Shaping a nanobody to fit mouse interleukin-2

This site on mouse interleukin-2 poses a mixed chemical problem. Acidic and basic side chains lie close to aromatic and aliphatic ones, across both helices and loops. A binder must cover nonpolar surface while offering partners to the polar groups it takes away from water.

The target sequence: APTSSSTSSSTAEAQQQQQQQQQQQQHLEQLLMDLQELLSRMENYRNLKLPRMLTFKFYLPKQATELKDLQCLEDELGPLRHVLDLTQSKSFQLEDAENFISNIRVTVVKLKGSDNTFECQFDDESATVVDFLRRWIAFCQSIISTSPQ

The starting binder, a nanobody (VHH): DVQLVESGGGLVQAGGSLRLSCAASGFTFSDDYMYWGRQAPGKGREWVSGISATGSRKAYASSVKGRFTISRDNAKNTLYLQMNNLKPEDTALYYCAKRTFGAASIDEISPDSYWGQGTQVTVSS

Predicted starting complex, target first:
């Protein structure tokens, strides 16, 4: 019957779309957790290697309200990696820093999509690593709070 | 083992074009902002152009804006500078650069950056 066939096709499409939305939500929550972990580590290391840490500056987008704006975060993952390399100690190994940044990069790429014409509109003023992390944490929280569920 | 190898320079008539390339190795190219600088005879090095790690932002010195285009191919670890409508004052040794530490500014090259050996561009009138 056409009704049962249409219903089956619509139900399968709805389940697949719900699974994709659930995966996106999981990736956002993972990104949030990773950024919060990095922020906690940066706040604990604030007083250790001050001269080198103070020379790193980060750029923030003028506006970040959509997942495609994560392109602007991706552009700064290299600088973030460099800061983490400088904080190496017994409590934060190089392999751990590479894992954190690699995981964040994968998650950001999955979330931002493939718009290769996107151009980030960065603010003119630079930020500290702490303000940088706080801004992207707030971004993740905002997107999560407005998602269906 | 950071290595930056420039190529594509040469002698060209005013109004002509050249495309410079910079082959990069020894680091994760896609993580870093990249830059072009130049040094004219008897002058210090000057910043020409910068590009963000993904290529999503580009910046140019006012003297070259509208004539030069910076680009990168992260799959080939290569940085490019397309130079159009060349003028005699563009004559210089052109270098690519990557930062090490310090400011992450797109519109300057920090003093402790890694630099290539350069490729000569000579524009005749």
């Amino acid at each position: 019957a056409p009704t049962s066939s249409s219903t089956s096709s619509s139900t399968a499409e709805a389940q697949q779309q719900q699974q994709q939305q659930q995966q996106q939500q999981q990736h956002l929550e993972q990104l949030l957790m990773d950024l919060q972990e990095l922020l906690s580590r940066m706040e604990n290391y604030r007083n250790l290697k001050l001269p080198r840490m103070l020379t790193f500056k980060f750029y923030l987008p003028k506006q970040a309200t959509e997942l495609k704006d994560l392109q602007c975060l991706e552009d700064e993952l290299g600088p973030l990696r460099h800061v983490l390399d400088l904080t190496q100690s017994k409590s934060f190994q190089l392999e751990d820093a590479e894992n954190f940044i690699s995981n964040i990069r994968v998650t950001v790429v999955k979330l931002k999509g493939s718009d290769n014409t996107f151009e980030c509109q960065f603010d003119d003023e630079s930020a500290t690593v702490v303000d940088f992390l706080r801004r992207w944490i707030a971004f993740c929280q905002s997107i999560i709070s407005t998602s269906p569920q | 083992d950071v290595q930056l190898v420039e190529s594509g320079g040469g002698l060209v008539q005013a109004g002509g074009s050249l495309r410079l390339s910079c082959a990069a190795s020894g680091f994760t190219f896609s993580d870093d902002y990249m830059y072009w600088g130049r040094q004219a005879p008897g002058k210090g090095r000057e910043w020409v152009s910068g590009i963000s790690a993904t290529g999503s932002r580009k910046a140019y010195a006012s003297s070259v804006k509208g004539r030069f285009t910076i680009s990168r191919d992260n799959a080939k670890n290569t940085l490019y500078l397309q130079m159009n409508n060349l003028k005699p004052e563009d004559t210089a040794l052109y270098y690519c650069a990557k930062r090490t530490f310090g400011a992450a500014s797109i519109d300057e090259i920090s003093p402790d950056s890694y630099w290539g050996q350069g490729t000569q561009v000579t524009v005749s009138s």

Residues are numbered sequentially along each chain, without an antibody scheme. However reasonable they look, the structures and binding effects here are computed, not measured. Each variant edits the baseline, meaning the best design so far, in one of its binding loops, CDR1, CDR2 or CDR3.

What does tryptophan in place of Ala104 do in CDR3?

Prediction: Computed binding goes down. Ala104 only grazes the target's Lys57 and Tyr59, and with tryptophan the binder has no reliable placement. The large ring may not fit, though there are no dependable new contacts to confirm this.

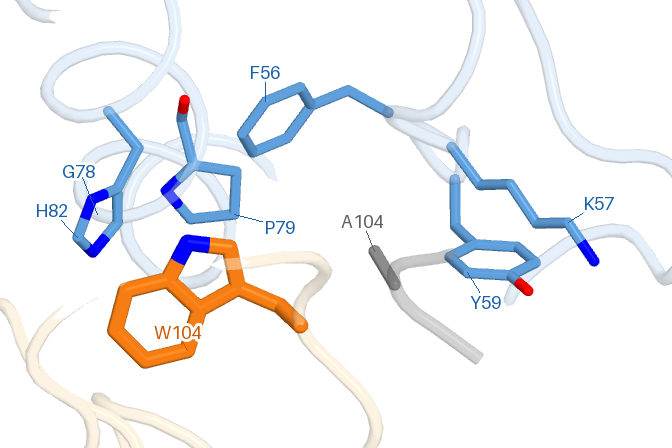
Tryptophan (orange) in place of Ala104 (gray), with target residues including Lys57, Tyr59 and Pro79 in blue. Only one of the repeated predictions is pictured each time, with dashes for its possible hydrogen bonds; the discussion ignores those that don't recur across predictions.

How does proline in place of Ala103, next door, fare?

Prediction: It ranks about level, so alanine stays. Faint contact with the target's Thr55 and Lys57 gives way to packing against its Phe58 and Pro79. Meanwhile binder Ser56 loses a backbone hydrogen bond to target Cys120, which may offset the gain.

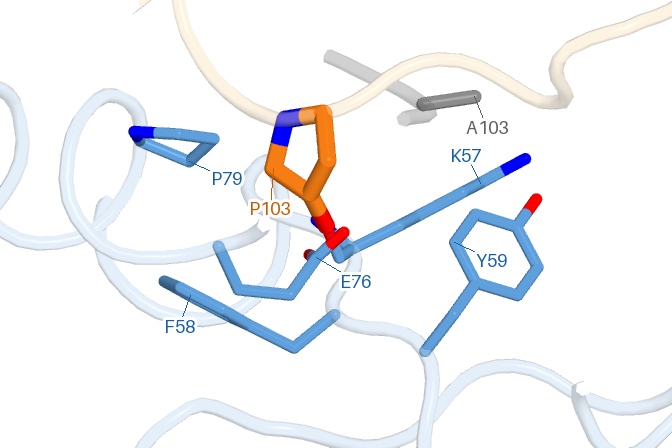
Proline in place of Ala103, the old binder overlaid on the new pose, with target Phe58 and Pro79.

In CDR2, what follows from histidine in place of Ser56?

Prediction: The variant ranks lower. Serine lies against the target's Gln71 and Cys120, hydrogen bonding to Asp75 and, backbone to backbone, to Cys120. Histidine yields no trustworthy pose, perhaps because its ring is too bulky for this spot.

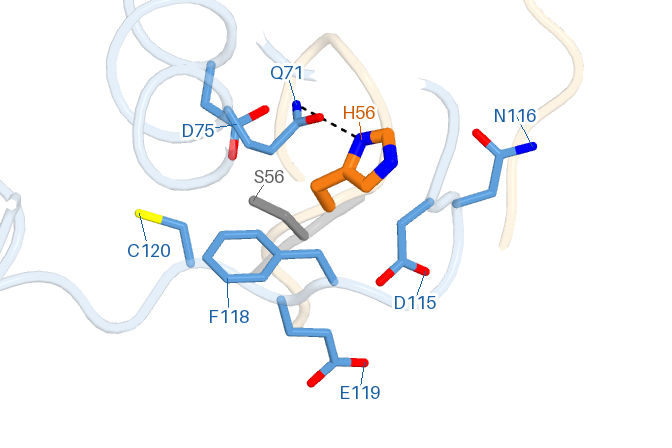
Histidine in place of Ser56, with target Gln71, Asp75 and Cys120.

What about proline in place of Ser105 in CDR3?

Prediction: Computed binding goes up slightly, and Pro105 joins the baseline. Serine's hydrogen bond to target Tyr59 becomes a mere brush, so the contacts do not explain the gain. Proline restricts the backbone and may steady the loop.

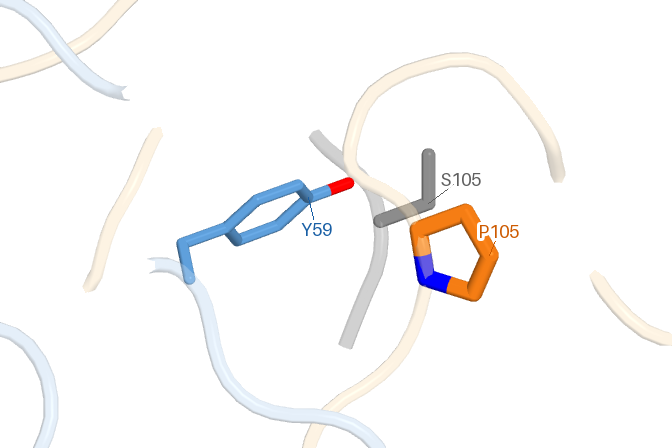
Proline in place of Ser105, with target Tyr59.

How does CDR1 respond to leucine in place of Asp31?

Prediction: The ranking hardly moves, and aspartate remains. Asp31 rests on target Gly78 and forms a salt bridge with Arg81, whereas leucine only skims the target's Leu77, Gly78, Ile101 and Arg105. New contacts elsewhere, including a hydrogen bond from binder Thr28 to target Glu98, may compensate.

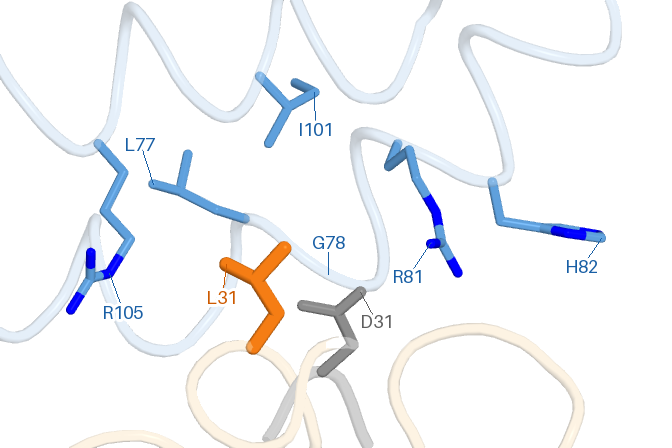
Leucine in place of Asp31, with target Gly78, Arg81 and Arg105.

What happens with lysine in place of Thr54 in CDR2?

Prediction: Computed binding is about unchanged, so the baseline stands. Threonine hydrogen bonds to the target's Gln71 and Asp75. Lysine keeps only packing against Asp75 and brings its positive charge near target Arg105. The pose shifts, and fresh contacts such as binder Ala53 against target Pro79 may balance the losses.

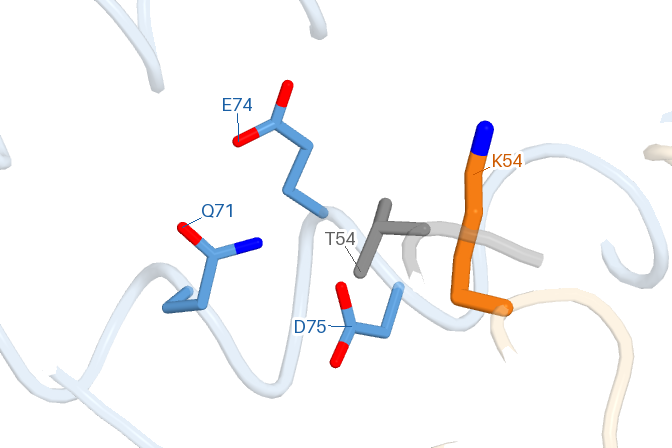
Lysine in place of Thr54, with target Gln71, Glu74 and Asp75.

What is the effect of tyrosine in place of Phe101 in CDR3?

Prediction: The edit is expected to hurt. Phenylalanine nestles against the target's Phe56 and Leu86, while tyrosine scarcely reaches its Phe56 and His82. The added hydroxyl probably suits this nonpolar patch poorly. Binder Thr54 also loses its hydrogen bond to target Gln71.

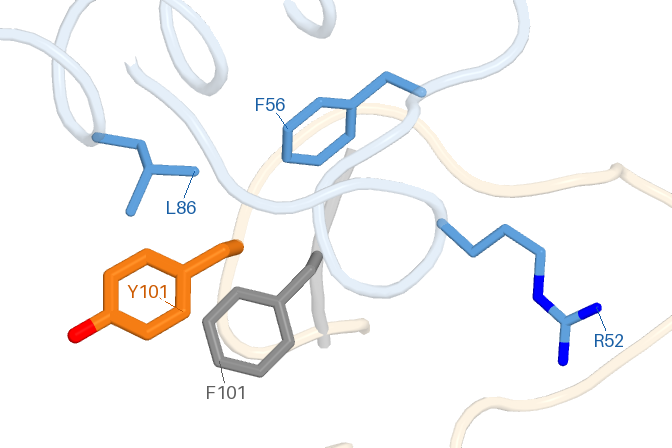
Tyrosine in place of Phe101, with target Arg52, Phe56 and Leu86.

How does valine in place of Ser56 compare in CDR2?

Prediction: It is superior by the score, and Val56 is carried forward. Serine's hydrogen bonds to target Asp75 and Cys120 disappear, and valine sits against the target's Gln71 and Asp75. Given the histidine result, compact packing seems to count for more here than hydrogen bonding.

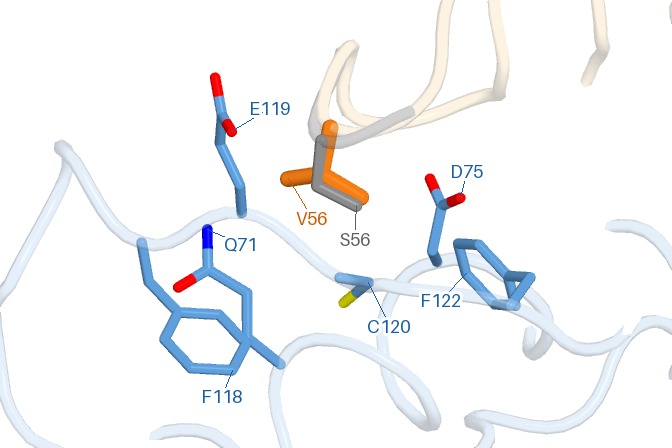
Valine in place of Ser56, with target Gln71, Asp75, Cys120 and Phe122.

What comes of serine in place of Gly102 in CDR3?

Prediction: The variant probably ranks lower. Glycine lightly touches the target's Phe56, Pro79 and His82, while serine presses on Phe56 and hydrogen bonds to the backbone of target Thr55. However, binder Phe101 loses its packing with target Phe56 and Leu86, which may cost more than serine adds.

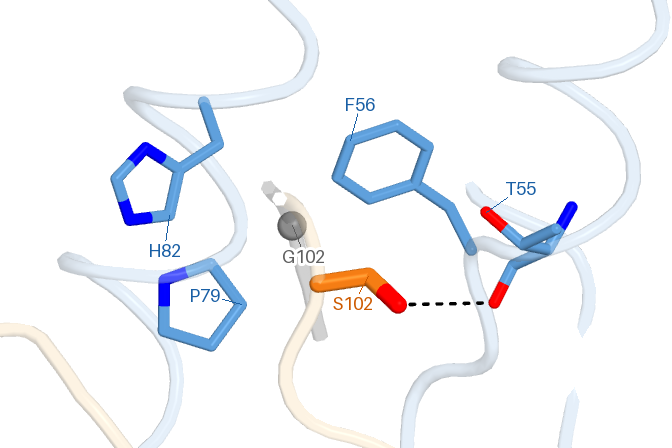
Serine in place of Gly102, with target Thr55 and Phe56.

What does serine in place of Pro105, restoring the starting residue, do?

Prediction: Computed binding probably goes down, so proline stays. Both residues barely meet target Tyr59, and serine does not recover its earlier hydrogen bond. Binder Phe101 and Ala103 come away from target Phe56 and Pro79 respectively, consistent with proline supporting the shape of CDR3.

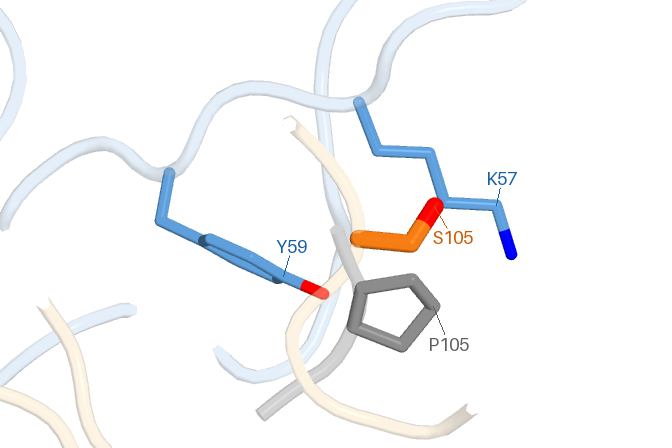
Serine in place of Pro105, with target Lys57 and Tyr59.

How does aspartate in place of Ala103 fare in CDR3?

Prediction: It is probably inferior by the score. In this baseline alanine leans on target Pro79. Aspartate trades that for packing and a salt bridge with target Lys57, plus a backbone hydrogen bond to target Thr55. These may not repay the lost nonpolar contact and the cost of stripping water from a charge.

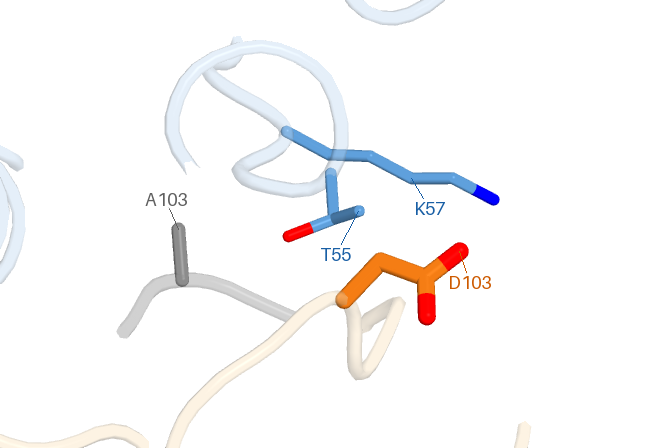
Aspartate in place of Ala103, the old binder overlaid on the new pose, with target Thr55 and Lys57.

What about leucine in place of Arg99 in CDR3?

Prediction: The two rank about equally, and arginine is retained. Neither residue holds a consistent contact with the target. Binder Arg57 gains salt bridges to target Asp75 and Glu76, without a net predicted benefit.

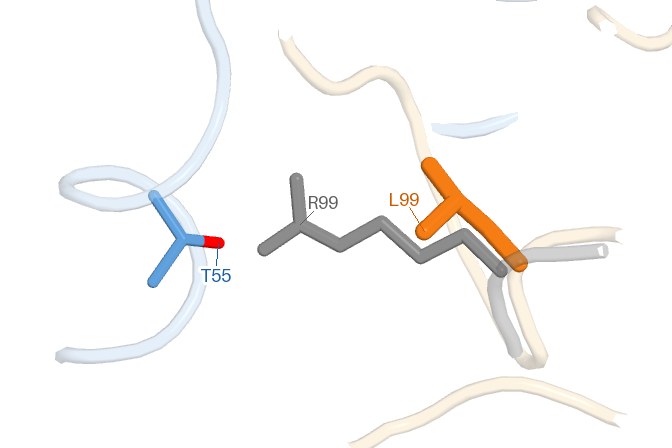
Leucine in place of Arg99, with target Thr55.

What follows from serine in place of Asp31 in CDR1?

Prediction: Computed binding goes down sharply. Aspartate here touches target Gly78 and pairs with both Arg81 and Arg105, while the serine variant finds no dependable pose. Since leucine is tolerated on an earlier baseline, lost charge may be only part of the reason. Serine perhaps lacks both the charge and the bulk to stand in for it.

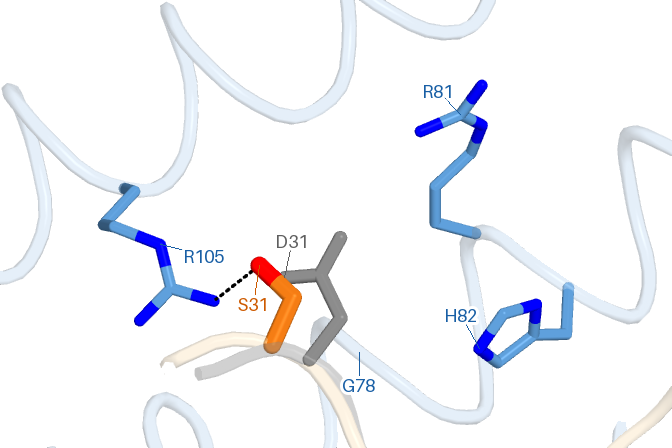
Serine in place of Asp31, with target Gly78, Arg81 and Arg105.

How does CDR2 respond to phenylalanine in place of Arg57?

Prediction: The variant is predicted to bind far worse. Arginine lies along the target's Tyr59 and Phe122, and with phenylalanine the complex cannot be modelled confidently. A rigid ring may be unable to replace a long, flexible, positive side chain beside these aromatics and the nearby acids.

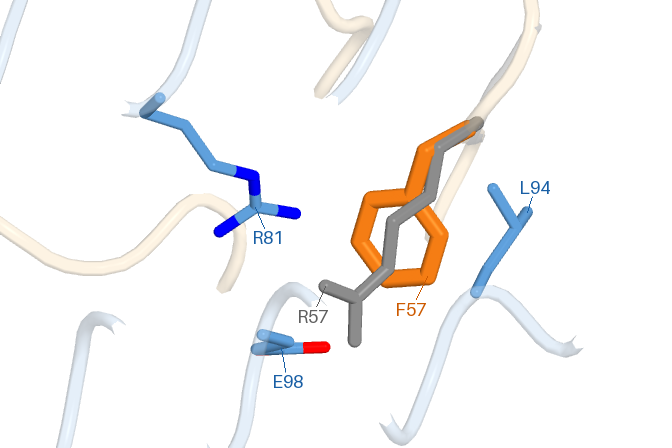
Phenylalanine in place of Arg57, the old binder overlaid on the new pose, with target Arg81, Leu94 and Glu98.

What does proline in place of Ile106 do in CDR3?

Prediction: It ranks lower. The isoleucine backbone hydrogen bonds to target Tyr59, whereas proline makes no lasting contact, and binder Tyr33 loses its hydrogen bond to target Glu76. Proline's missing amide hydrogen or its constrained backbone could be responsible.

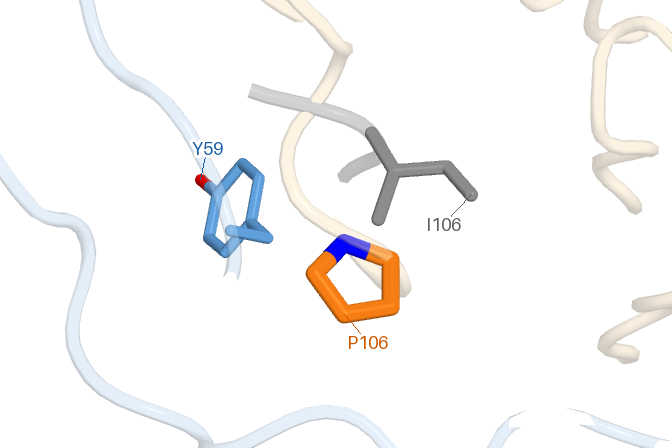
Proline in place of Ile106, with target Tyr59.

How does proline in place of Ala103 fare on the present baseline?

Prediction: Computed binding goes up, and Pro103 is kept. Alanine contacts only target Pro79, while proline fits against the target's Phe56, Phe58, Pro79 and Val83, a nonpolar cluster suited to its ring. The same edit is neutral in the starting design, so its benefit appears to depend on binder Val56, Pro105 or both.

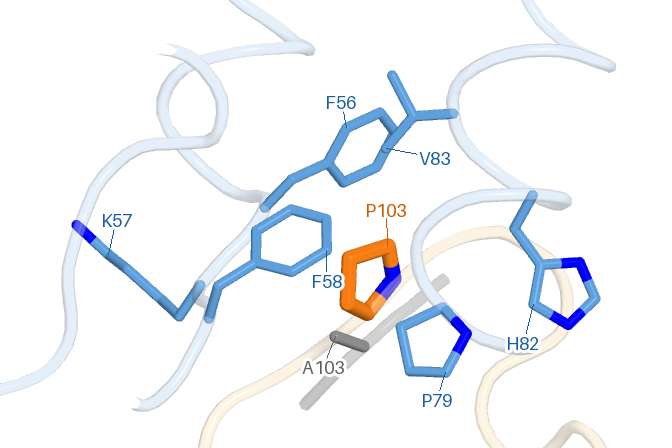
Proline in place of Ala103, with target Phe56, Phe58, Pro79 and Val83.

What happens with histidine in place of Arg99 in CDR3?

Prediction: The edit is expected to hurt, though with some doubt. Arginine now hydrogen bonds to the side chain and backbone of target Thr55, and histidine has no stable partner. Binder Asp112 gains a salt bridge to target Arg52, but binder Phe101 slips off target Phe56 and Leu86, plausibly the greater loss.

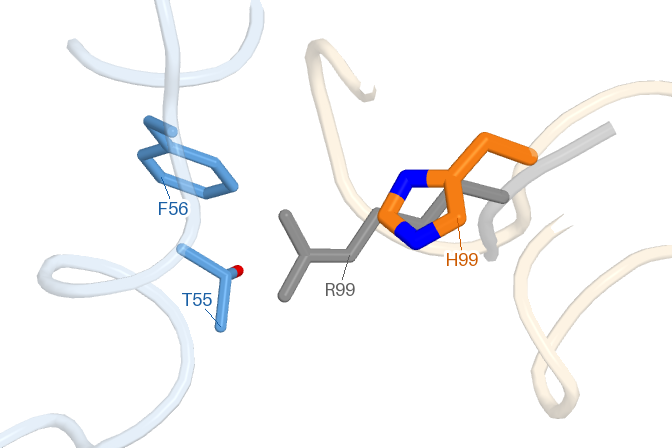
Histidine in place of Arg99, with target Thr55 and Phe56.

What is the effect of asparagine in place of Thr54 in CDR2?

Prediction: The variant is inferior by the score. Asparagine still touches and hydrogen bonds to target Asp75, but threonine's backbone bond to it is gone, as are those made by binder Ser52 and Ala53. Binder Asp31 also loses its salt bridge to target Arg105. With lysine roughly neutral earlier, the cost may lie in disturbing this network without enough compensation.

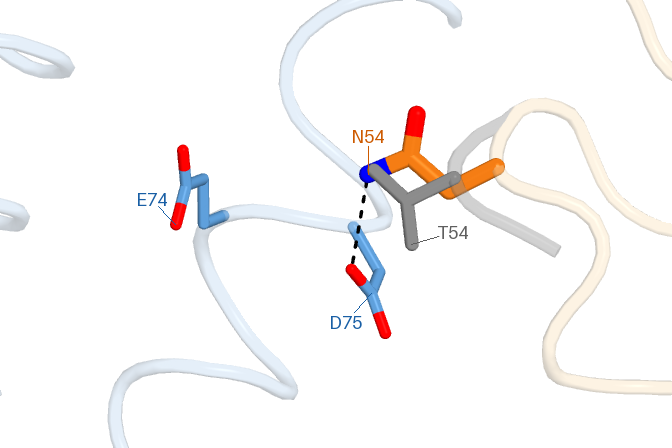
Asparagine in place of Thr54, with target Glu74 and Asp75.

The best design overall carries valine in place of Ser56, proline in place of Ala103 and proline in place of Ser105. It ranks far higher than the start, and its interface is predicted with moderate confidence.

Its sequence: DVQLVESGGGLVQAGGSLRLSCAASGFTFSDDYMYWGRQAPGKGREWVSGISATGVRKAYASSVKGRFTISRDNAKNTLYLQMNNLKPEDTALYYCAKRTFGPAPIDEISPDSYWGQGTQVTVSS

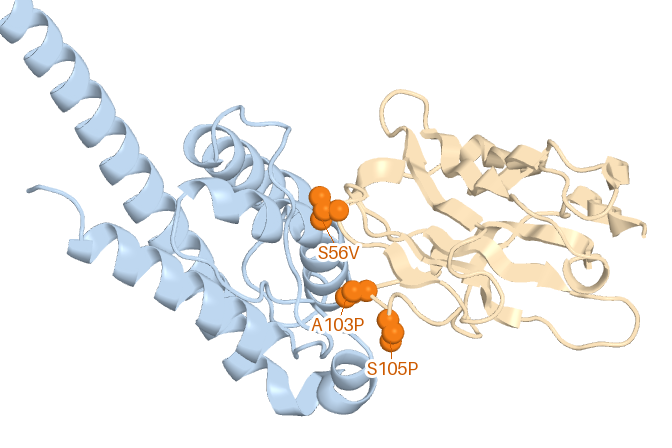
The whole final complex, with the target pale blue, the binder pale orange and the side chains that differ from the start as orange spheres.

What does this target want from a binder?

In CDR3, the predictions favor close nonpolar packing. Binder Phe101 covers the target's Arg52, Phe56, His82 and Leu86, and binder Pro103 meets its Phe56, Phe58, Pro79 and Val83. Within the loop, small residues at 102 and 104 and proline at 105 seem to support that fit. On either side, binder Arg99 hydrogen bonds to target Thr55, and the backbone of binder Ile106 to target Tyr59.

In CDR1 and CDR2, they favor polar partners with snug packing alongside. Binder Asp31 pairs with target Arg81 and Arg105, while binder Asp32 and Tyr33 hydrogen bond to target His82 and Glu76 respectively. The binder's Ser52, Ala53 and Thr54 surround target Asp75 with hydrogen bonds. Its compact Val56 rests on target Asp75, Cys120 and Phe122, and its long Arg57 on target Tyr59 and Phe122.

In the binder, the predictions argue most strongly against serine at 31 and phenylalanine at 57. They also disfavor bulky rings at 56 and 104, tyrosine at 101, asparagine at 54 and proline at 106. More tentatively, they warn against adding polar contacts in CDR3 at the expense of its nonpolar packing.